# Nanobody replacements against a RelE family toxin

A tyrosine on a strand near the N-terminus marks this site, beside helices bearing leucines and acidic side chains. The target is the RelE family toxin of an Abiotrophia toxin-antitoxin system, and the binder is a nanobody. All structures and outcomes here are computed, not measured.

Target sequence: MTYSYEFTQKAEEDLEVILDYLTKELKNQQAAKKFLDALHECLKNLLVFPESGERVRNPYLPALGIRRKIIGHYIIYYAPYPKERKLRIIRLGHGLQDQAHLFMDLKSH

Starting nanobody: QVQLVESGGGMVQPGGSLRLSCAASGFDVNLLNMAWVRRAPGKGPEWVSTITYLGDEIYYADSVKGRFTISRDNAKNTLYLQMNSLKPEDTALYYCARLRWTKDIQSVDSVAYWGQGTQVTVSS

Modelled complex:
């Protein structure tokens, strides 16, 4: 059971925004380290239990099967692909954000 | 505007040493997974070494293990590769790379950004 994961371009951008906020706006390198450690540990656990995240309804891409996990004040949104043994990390968001807003831009054409 | 600028390459005799540098801008080198990749004449890219965010884990290709050391300097935002006991087969164009956030951090396929490279030539 060897799963892999990949971040979408949007998820990579979300990560950079979070790290910039923590390090540059809050000037809190310790919070950035804690977040990165928690994200790393969360991803390791998801590779073992890919369907352990809470299911999320997505009105824009309902067939995607998006799930979520909480990481401190942030939420990771991902989709498991069991046949490909792959997790796709869709977005990272703040816990108070509207989930529908995060999914509106996934296919922005 | 992510930029990676490699330097420190050159010509050296077998058994010699070189230290490569990679000046990074547009991001903090300590907060992302960074790697060195090389491309020998007439060959495809080969992963050499990875240092994970905050330096928690370090990995080397079997071909360089024990001879090469990856490190970084946060104050200078710079990645390094110390190359000792150089062999003719180490001759290559060496690239500094910033990796995507993926499980597979020991692969060329995970590179998101790279520089122009610095040439290392090992010959008598």
């Amino acid at each position: 059971m060897t799963y892999s994961y990949e971040f979408t371009q949007k998820a990579e951008e979300d990560l950079e925004v979070i790290l910039d906020y923590l390090t540059k706006e809050l000037k809190n390198q310790q919070a950035a380290k804690k977040f990165l450690d928690a994200l790393h540990e969360c991803l390791k656990n998801l590779l073992v239990f890919p369907e352990s995240g809470e299911r999320v309804r997505n009105p824009y891409l309902p067939a995607l099967g998006i799930r979520r996990k909480i990481i401190g004040h942030y939420i990771i949104y991902y989709a498991p692909y069991p046949k490909e043994r792959k997790l796709r990390i869709i977005r990272l968001g703040h816990g108070l954000q509207d989930q529908a807003h995060l999914f509106m831009d996934l296919k922005s054409h | 505007q992510v930029q990676l600028v490699e330097s420190g390459g050159g010509m050296v005799q077998p058994g010699g040493s070189l230290r490569l540098s990679c000046a990074a801008s547009g991001f903090d080198v300590n907060l992302l997974n960074m790697a060195w990749v090389r491309r020998a004449p007439g060959k495809g890219p080969e992963w050499v070494s990875t240092i994970t965010y905050l330096g928690d884990e370090i990995y080397y290709a079997d071909s360089v293990k024990g001879r090469f050391t990856i490190s970084r300097d946060n104050a200078k935002n710079t990645l390094y590769l110390q190359m000792n006991s150089l062999k003719p087969e180490d001759t290559a164009l060496y690239y500094c790379a910033r990796l995507r956030w993926t499980k597979d951090i020991q692969s060329v396929d995970s590179v998101a950004y790279w520089g122009q490279g610095t040439q290392v030539t090992v010959s008598s």

Numbering is sequential along each chain and follows no antibody scheme. Every replacement is in the binder, and each candidate is built on and compared with the best design so far.

## Leu31 to Tyr

Leu31 in CDR1 rests against target Leu36. Replacing it with Tyr leaves the predicted stability of the complex about the same, so Leu stays. The ring reaches target Leu19 and Thr23 as well as Leu36 and hydrogen-bonds to Gln29, but the added contacts bring no clear benefit.

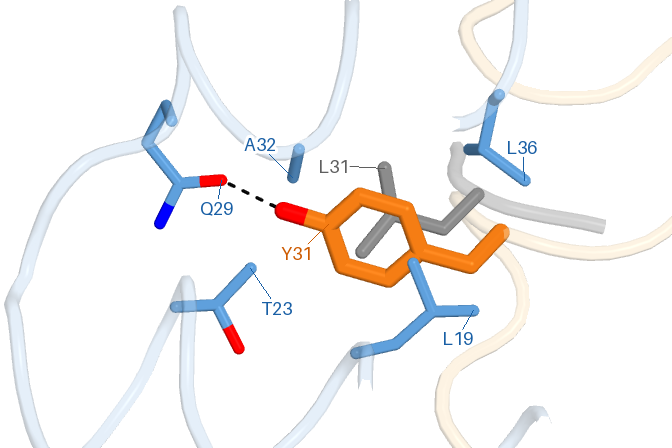
Leu31 to Tyr, with the old side chain gray, the new one orange, and target Leu19, Thr23, Gln29, Ala32 and Leu36 blue. These views use one predicted model apiece and draw its polar contacts as dashes; only those that persist from model to model count as bonds in the text.

## Asp56 to Ser and Thr102 to Leu

Asp56 in CDR2 sits near the like charge of target Asp37, and Thr102 in CDR3 grazes target Tyr5 and Glu6. With Ser and Leu in their places, the binder is predicted to hold on more loosely. No reliable pose emerges, so any relief of repulsion cannot be seen, and neither replacement can be singled out.

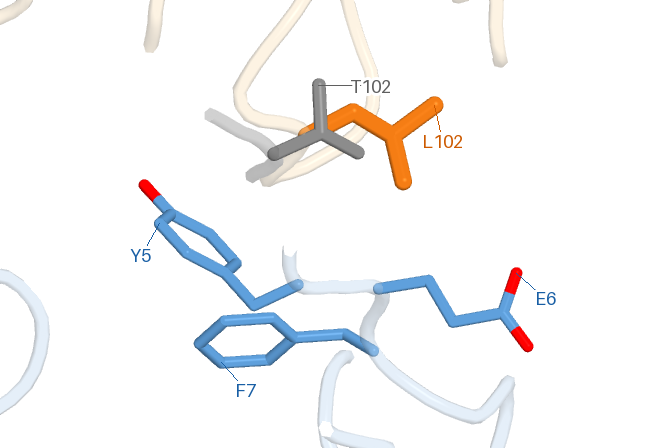
Thr102 to Leu beside target Tyr5, Glu6 and Phe7.

## Thr52 to Ile and Arg100 to Phe

Thr52 in CDR2 has no consistent target contact, while Arg100 in CDR3 brushes target Glu12. Changing them to Ile and Phe is a predicted setback. The binder's placement becomes uncertain, and the contacts offer no explanation.

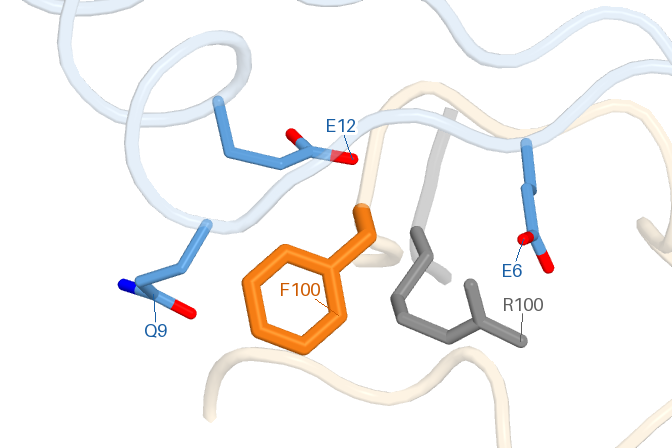
Arg100 to Phe near target Glu6, Gln9 and Glu12.

## Leu31 to Thr

Leu31, which touches target Leu36, becomes Thr. This is predicted to destabilize the complex. There is no dependable pose to inspect, but a shorter, more polar side chain probably covers the target's leucine poorly.

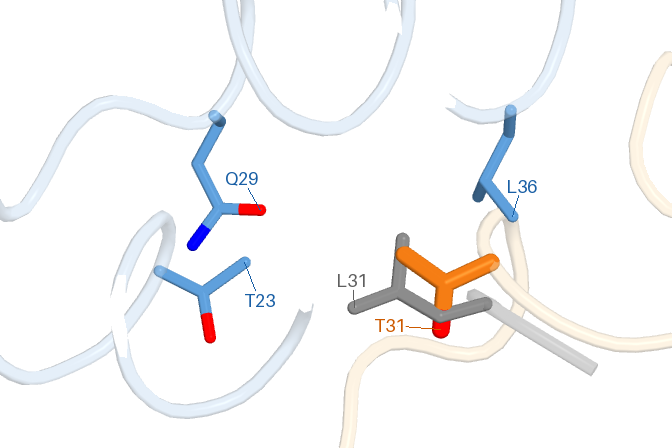
Leu31 to Thr with target Thr23, Gln29 and Leu36.

## Lys103 to Pro

Lys103 in CDR3 lies against target Ser4, Tyr5 and Leu47 and hydrogen-bonds to the Tyr3 backbone. With Pro here, the modelled binder holds on about as tightly, and Lys stays. Proline touches only target Tyr5, which suggests that lysine's other contacts add little or that a stiffer loop makes up for them.

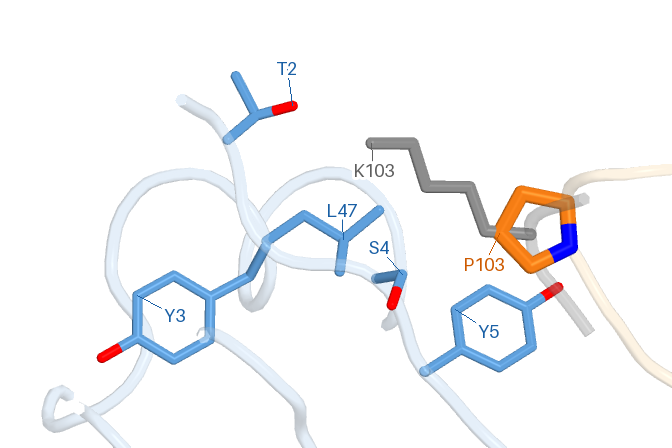
Lys103 to Pro beside target Tyr3, Ser4, Tyr5 and Leu47.

## Trp101 to Glu

Trp101 in CDR3 nestles among target Tyr5, Phe7, Leu15, Leu36 and Leu39, and its backbone hydrogen-bonds to target Glu12. The change to Glu is a computed setback. The binder has no well-defined pose, probably because a small, charged side chain cannot fill a hydrophobic pocket and is costly to remove from water.

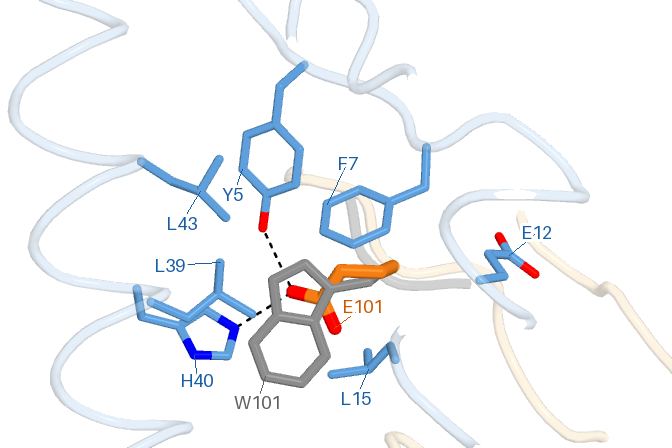
Trp101 to Glu among target Tyr5, Phe7, Glu12, Leu15 and Leu39.

## Tyr53 to Trp and Ile58 to Thr

In CDR2, Tyr53 leans on target Leu36 and His40 and hydrogen-bonds to the Leu36 backbone, while binder Ile58 has no lasting contact. Trp and Thr together destabilize the predicted complex. The pose is unresolved. Losing tyrosine's hydroxyl for a bulkier ring is a plausible cause, though neither change is tested alone.

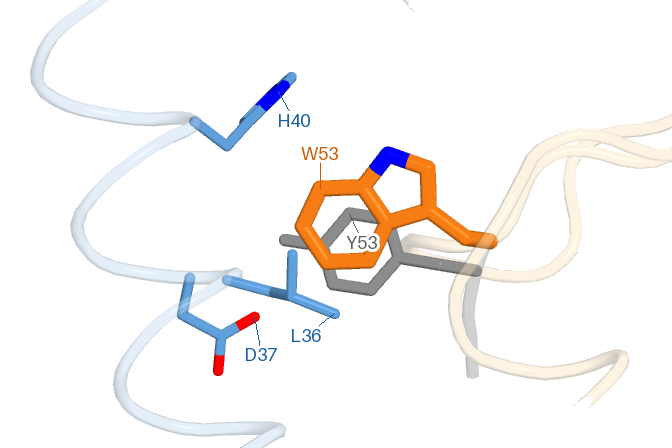
Tyr53 to Trp with target Leu36, Asp37 and His40.

## Leu54 to Asn

Leu54 in CDR2 lies against target Lys33. With Asn instead, the binder is predicted to hold on more tightly, and this becomes the best design so far.

Asn54 only grazes target Asp37, but other contacts shift. Binder Tyr53 now rests on that aspartate, binder Asp56 no longer sits close to it, and binder Arg100 forms a salt bridge with target Glu12, which loses its bond to the binder's Trp101 backbone. A polar residue may suit this charged edge and let the loop settle with less repulsion.

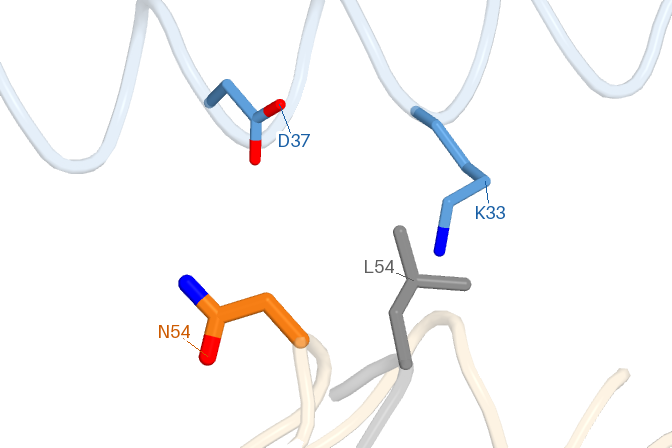
Leu54 to Asn near target Lys33 and Asp37.

## Arg98 to Tyr and Thr102 to Leu

In CDR3, Arg98 forms a salt bridge with target Glu16, and Thr102 now hydrogen-bonds to the target's Tyr5 backbone. Swapping them for Tyr and Leu is a predicted setback. Tyr98 finds no stable partner, Leu102 rests on target Glu12, and binder Lys103 loses target Tyr3, Ser4 and Leu47. Either the missing charge pair or the looser fit along the strand could be responsible.

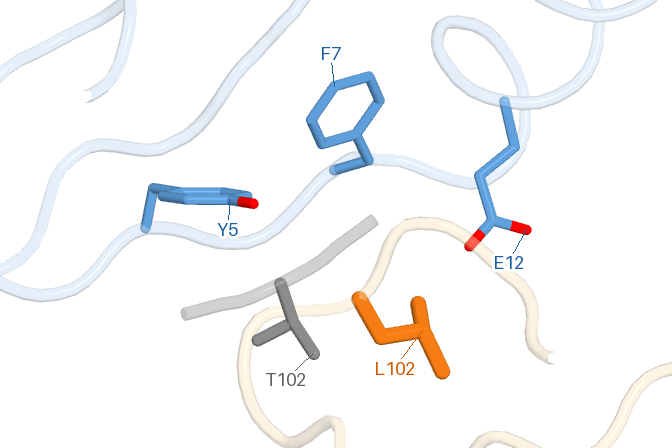
Thr102 to Leu with target Tyr5, Phe7 and Glu12.

## Leu32 to Tyr

Leu32 in CDR1 makes no consistent contact with the target. Replacing it with Tyr greatly stabilizes the predicted complex and is carried forward. Tyr32 reaches target Leu19, probably covering a hydrophobic surface that the shorter leucine misses. Target Glu12 also trades its salt bridge with binder Arg100 for a renewed bond to the binder's Trp101 backbone.

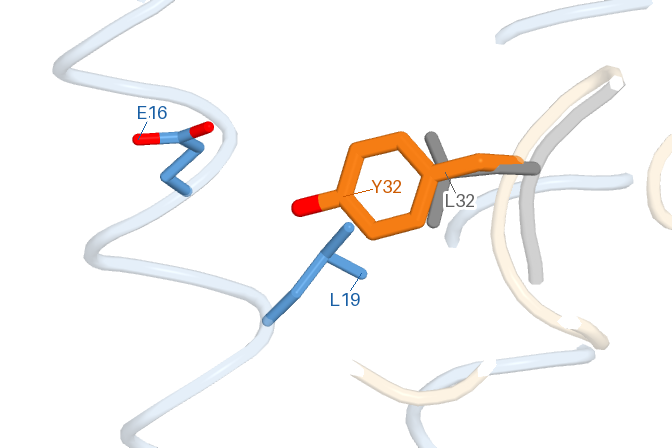
Leu32 to Tyr beside target Glu16 and Leu19.

## Leu31 to Ala and Tyr53 to Ile

Leu31 touches target Ala32 and Leu36. Binder Tyr53 lies across target Leu36, Asp37 and His40, hydrogen-bonding to Asp37 and the Leu36 backbone. With Ala and Ile, the binder is expected to hold on far more loosely. No trustworthy pose remains. Both changes shrink side chains around target Leu36 and may uncover it, though their shares are unknown.

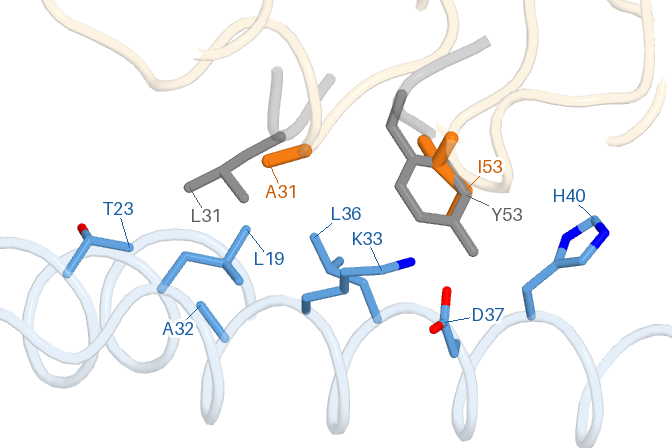
Leu31 to Ala and Tyr53 to Ile with target Ala32, Leu36, Asp37 and His40.

## Leu31 to Tyr alongside Tyr32 and Asn54

Leu31, against target Ala32 and Leu36, again becomes Tyr. This time it is a predicted setback. The ring keeps both contacts and adds target Thr23, but binder Asp28 loses its hydrogen bond to target Gln29. A ring tolerated in the starting design may be harder to fit with another tyrosine next door.

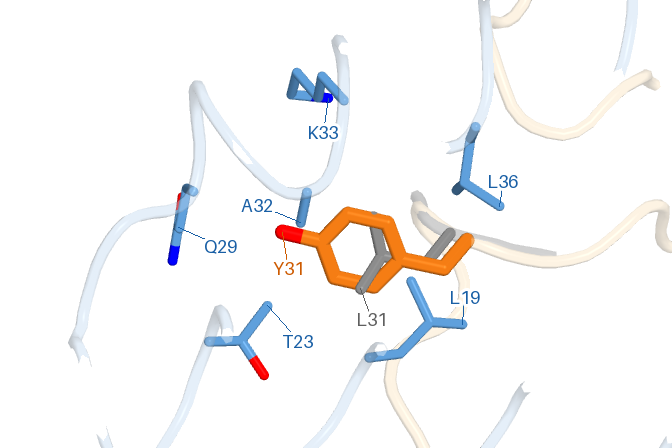
Leu31 to Tyr near target Thr23, Gln29, Ala32 and Leu36.

## Leu31 to Ile and Tyr32 to Met

Leu31 contacts target Ala32 and Leu36, and binder Tyr32 covers target Leu19. Changing them to Ile and Met greatly destabilizes the modelled complex.

Ile31 keeps only target Leu36, and Met32 scarcely reaches target Leu19. Binder Tyr53 and Thr102 each lose a hydrogen bond to the target backbone, although binder Gly26 gains one to target Lys24. Poorer CDR1 packing from the pair may unsettle the wider interface.

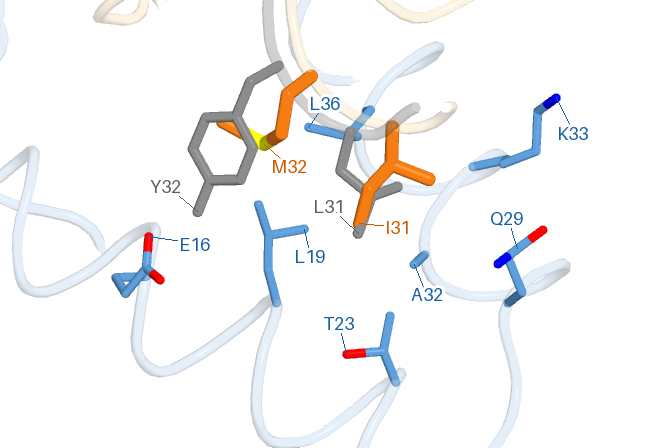
Leu31 to Ile and Tyr32 to Met with target Leu19, Ala32 and Leu36.

## Arg100 to Lys

Arg100 lightly touches target Glu12. With Lys, the binder is predicted to hold on about as tightly, so Arg stays. Lysine makes the same glancing contact, and binder Lys103 gains a hydrogen bond to target Thr2. Keeping the charge at a lightly engaged position probably changes little.

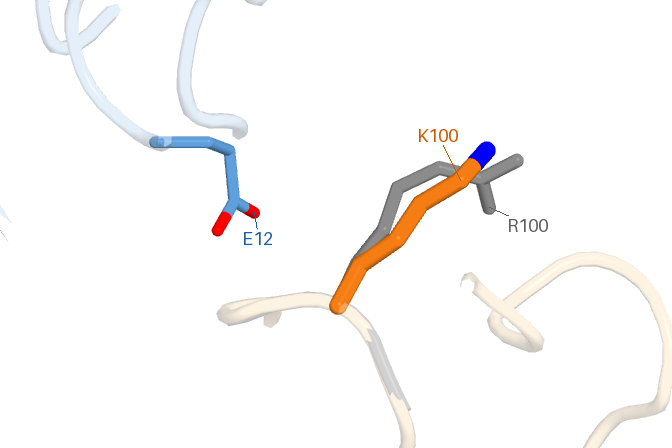
Arg100 to Lys near target Glu12.

## Gly26 to Arg

Gly26 in CDR1 skims target Lys24. Replacing it with Arg is computed to be neutral and is not kept. Arginine is just as loosely engaged and probably faces solvent. Binder Lys103 again picks up a hydrogen bond to target Thr2 without evident benefit.

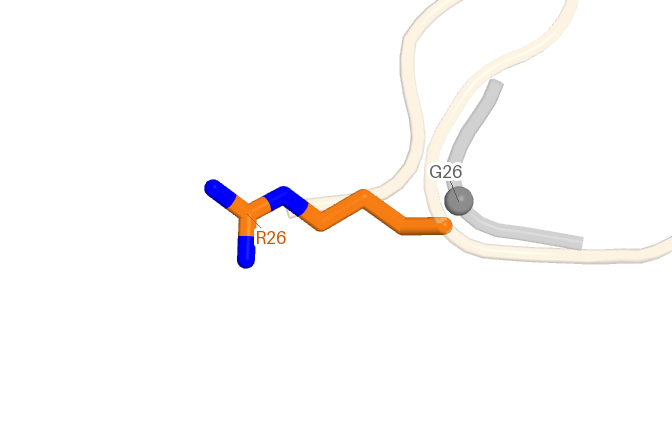
Gly26 to Arg, with no target residue close enough to be drawn.

## Lys103 to Pro alongside Tyr32 and Asn54

Lys103 still contacts target Ser4, Tyr5, Leu47 and the Tyr3 backbone. Pro leaves predicted stability essentially unchanged and is not adopted. It rests on target Ser4 and Tyr5, while binder Thr102 loses a hydrogen bond to the Tyr5 backbone. Lysine's charge and reach again appear dispensable.

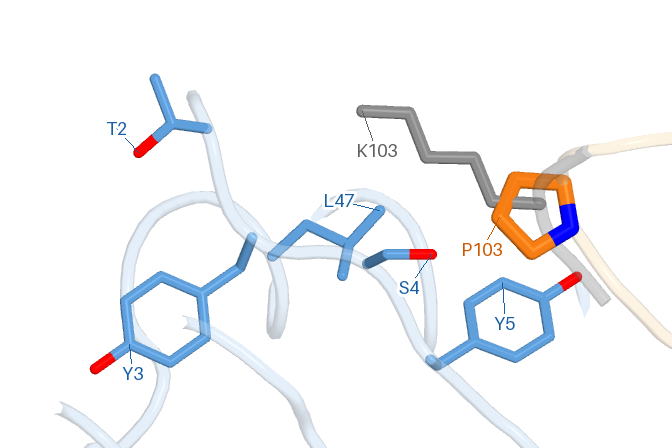
Lys103 to Pro with target Thr2, Tyr3, Ser4, Tyr5 and Leu47.

## Thr102 to Met and Lys103 to Gln

Thr102 hydrogen-bonds with target Tyr5, and binder Lys103 spans target Tyr3, Ser4, Tyr5 and Leu47. Changing them to Met and Gln is a predicted improvement, and both are carried forward.

Met102 lies on target Glu6, while Gln103 touches target Ser4 and Tyr5 and pairs backbone to backbone with the latter. Binder Arg100 now rests against target Glu6, forms a salt bridge with it and hydrogen-bonds to the target's Phe7 backbone. The pair probably seats CDR3 better along the strand, though neither can take the credit alone.

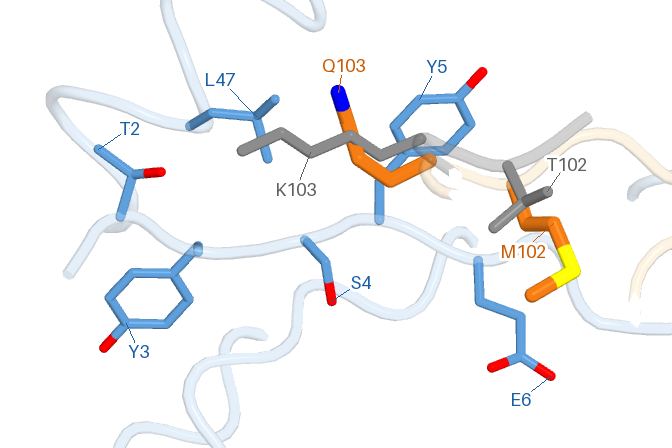
Thr102 to Met and Lys103 to Gln beside target Ser4, Tyr5, Glu6 and Leu47.

## Gln103 to Val

Gln103 touches target Ser4 and Tyr5 and shares a backbone hydrogen bond with Tyr5. Val destabilizes the predicted complex, so Gln stays. Valine preserves those contacts and adds target Leu47, but binder Arg100 loses its packing against target Glu6 and its bond to the Phe7 backbone. Branching close to the main chain may shift the loop.

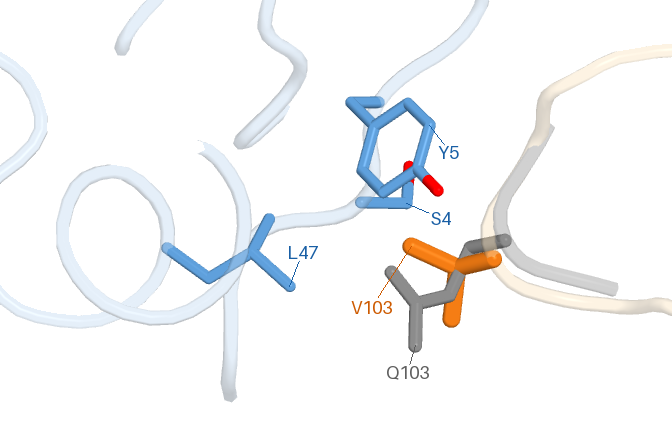
Gln103 to Val with target Ser4, Tyr5 and Leu47.

## The best design and what the target wants

The best design overall carries Leu32 to Tyr, Leu54 to Asn, Thr102 to Met and Lys103 to Gln. It is predicted to bind far better than the start, with a confidently modelled interface.

Final nanobody: QVQLVESGGGMVQPGGSLRLSCAASGFDVNLYNMAWVRRAPGKGPEWVSTITYNGDEIYYADSVKGRFTISRDNAKNTLYLQMNSLKPEDTALYYCARLRWMQDIQSVDSVAYWGQGTQVTVSS

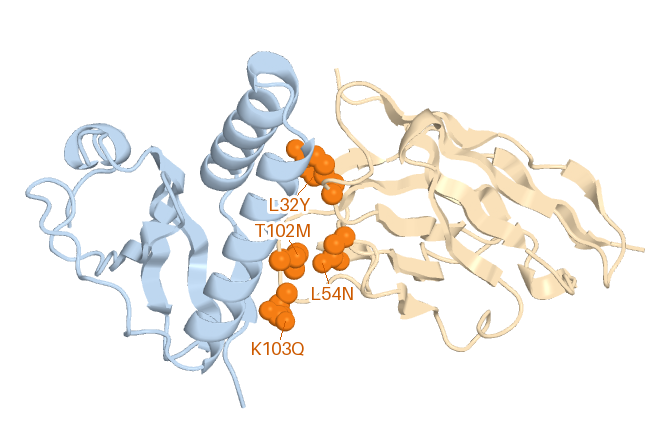
The final complex, with the target pale blue, the binder pale orange and side chains that differ from the start as orange spheres.

The predictions favor a hydrophobic and aromatic center. Binder Trp101 fits against target Phe7, Leu15 and Leu36, while binder Leu31 and Tyr32 cover the helical surface around target Leu19 and Leu36. Tyrosine at binder position 32 gives the largest predicted gain. Binder Tyr53 combines ring packing with hydrogen bonds around target Leu36, Asp37 and His40.

Around that center, the predictions favor polar partners: binder Arg98 and Arg100 opposite target Glu16 and Glu6, binder Asp28 opposite target Gln29, and Asn over Leu at binder position 54. Along the strand, they favor binder Met102 and Gln103 together, with CDR3 backbone bonds to target Tyr5 and Phe7.

They argue against an acidic residue at binder position 101, a small polar one at 31, or a ring at 31 once Tyr32 and Asn54 are present. Candidates that give up binder Tyr53 or Arg98 also fare worse, though always with a second replacement. Extra contacts at one position are a poor guide, since they can come at the expense of a neighbor's hydrogen bonds.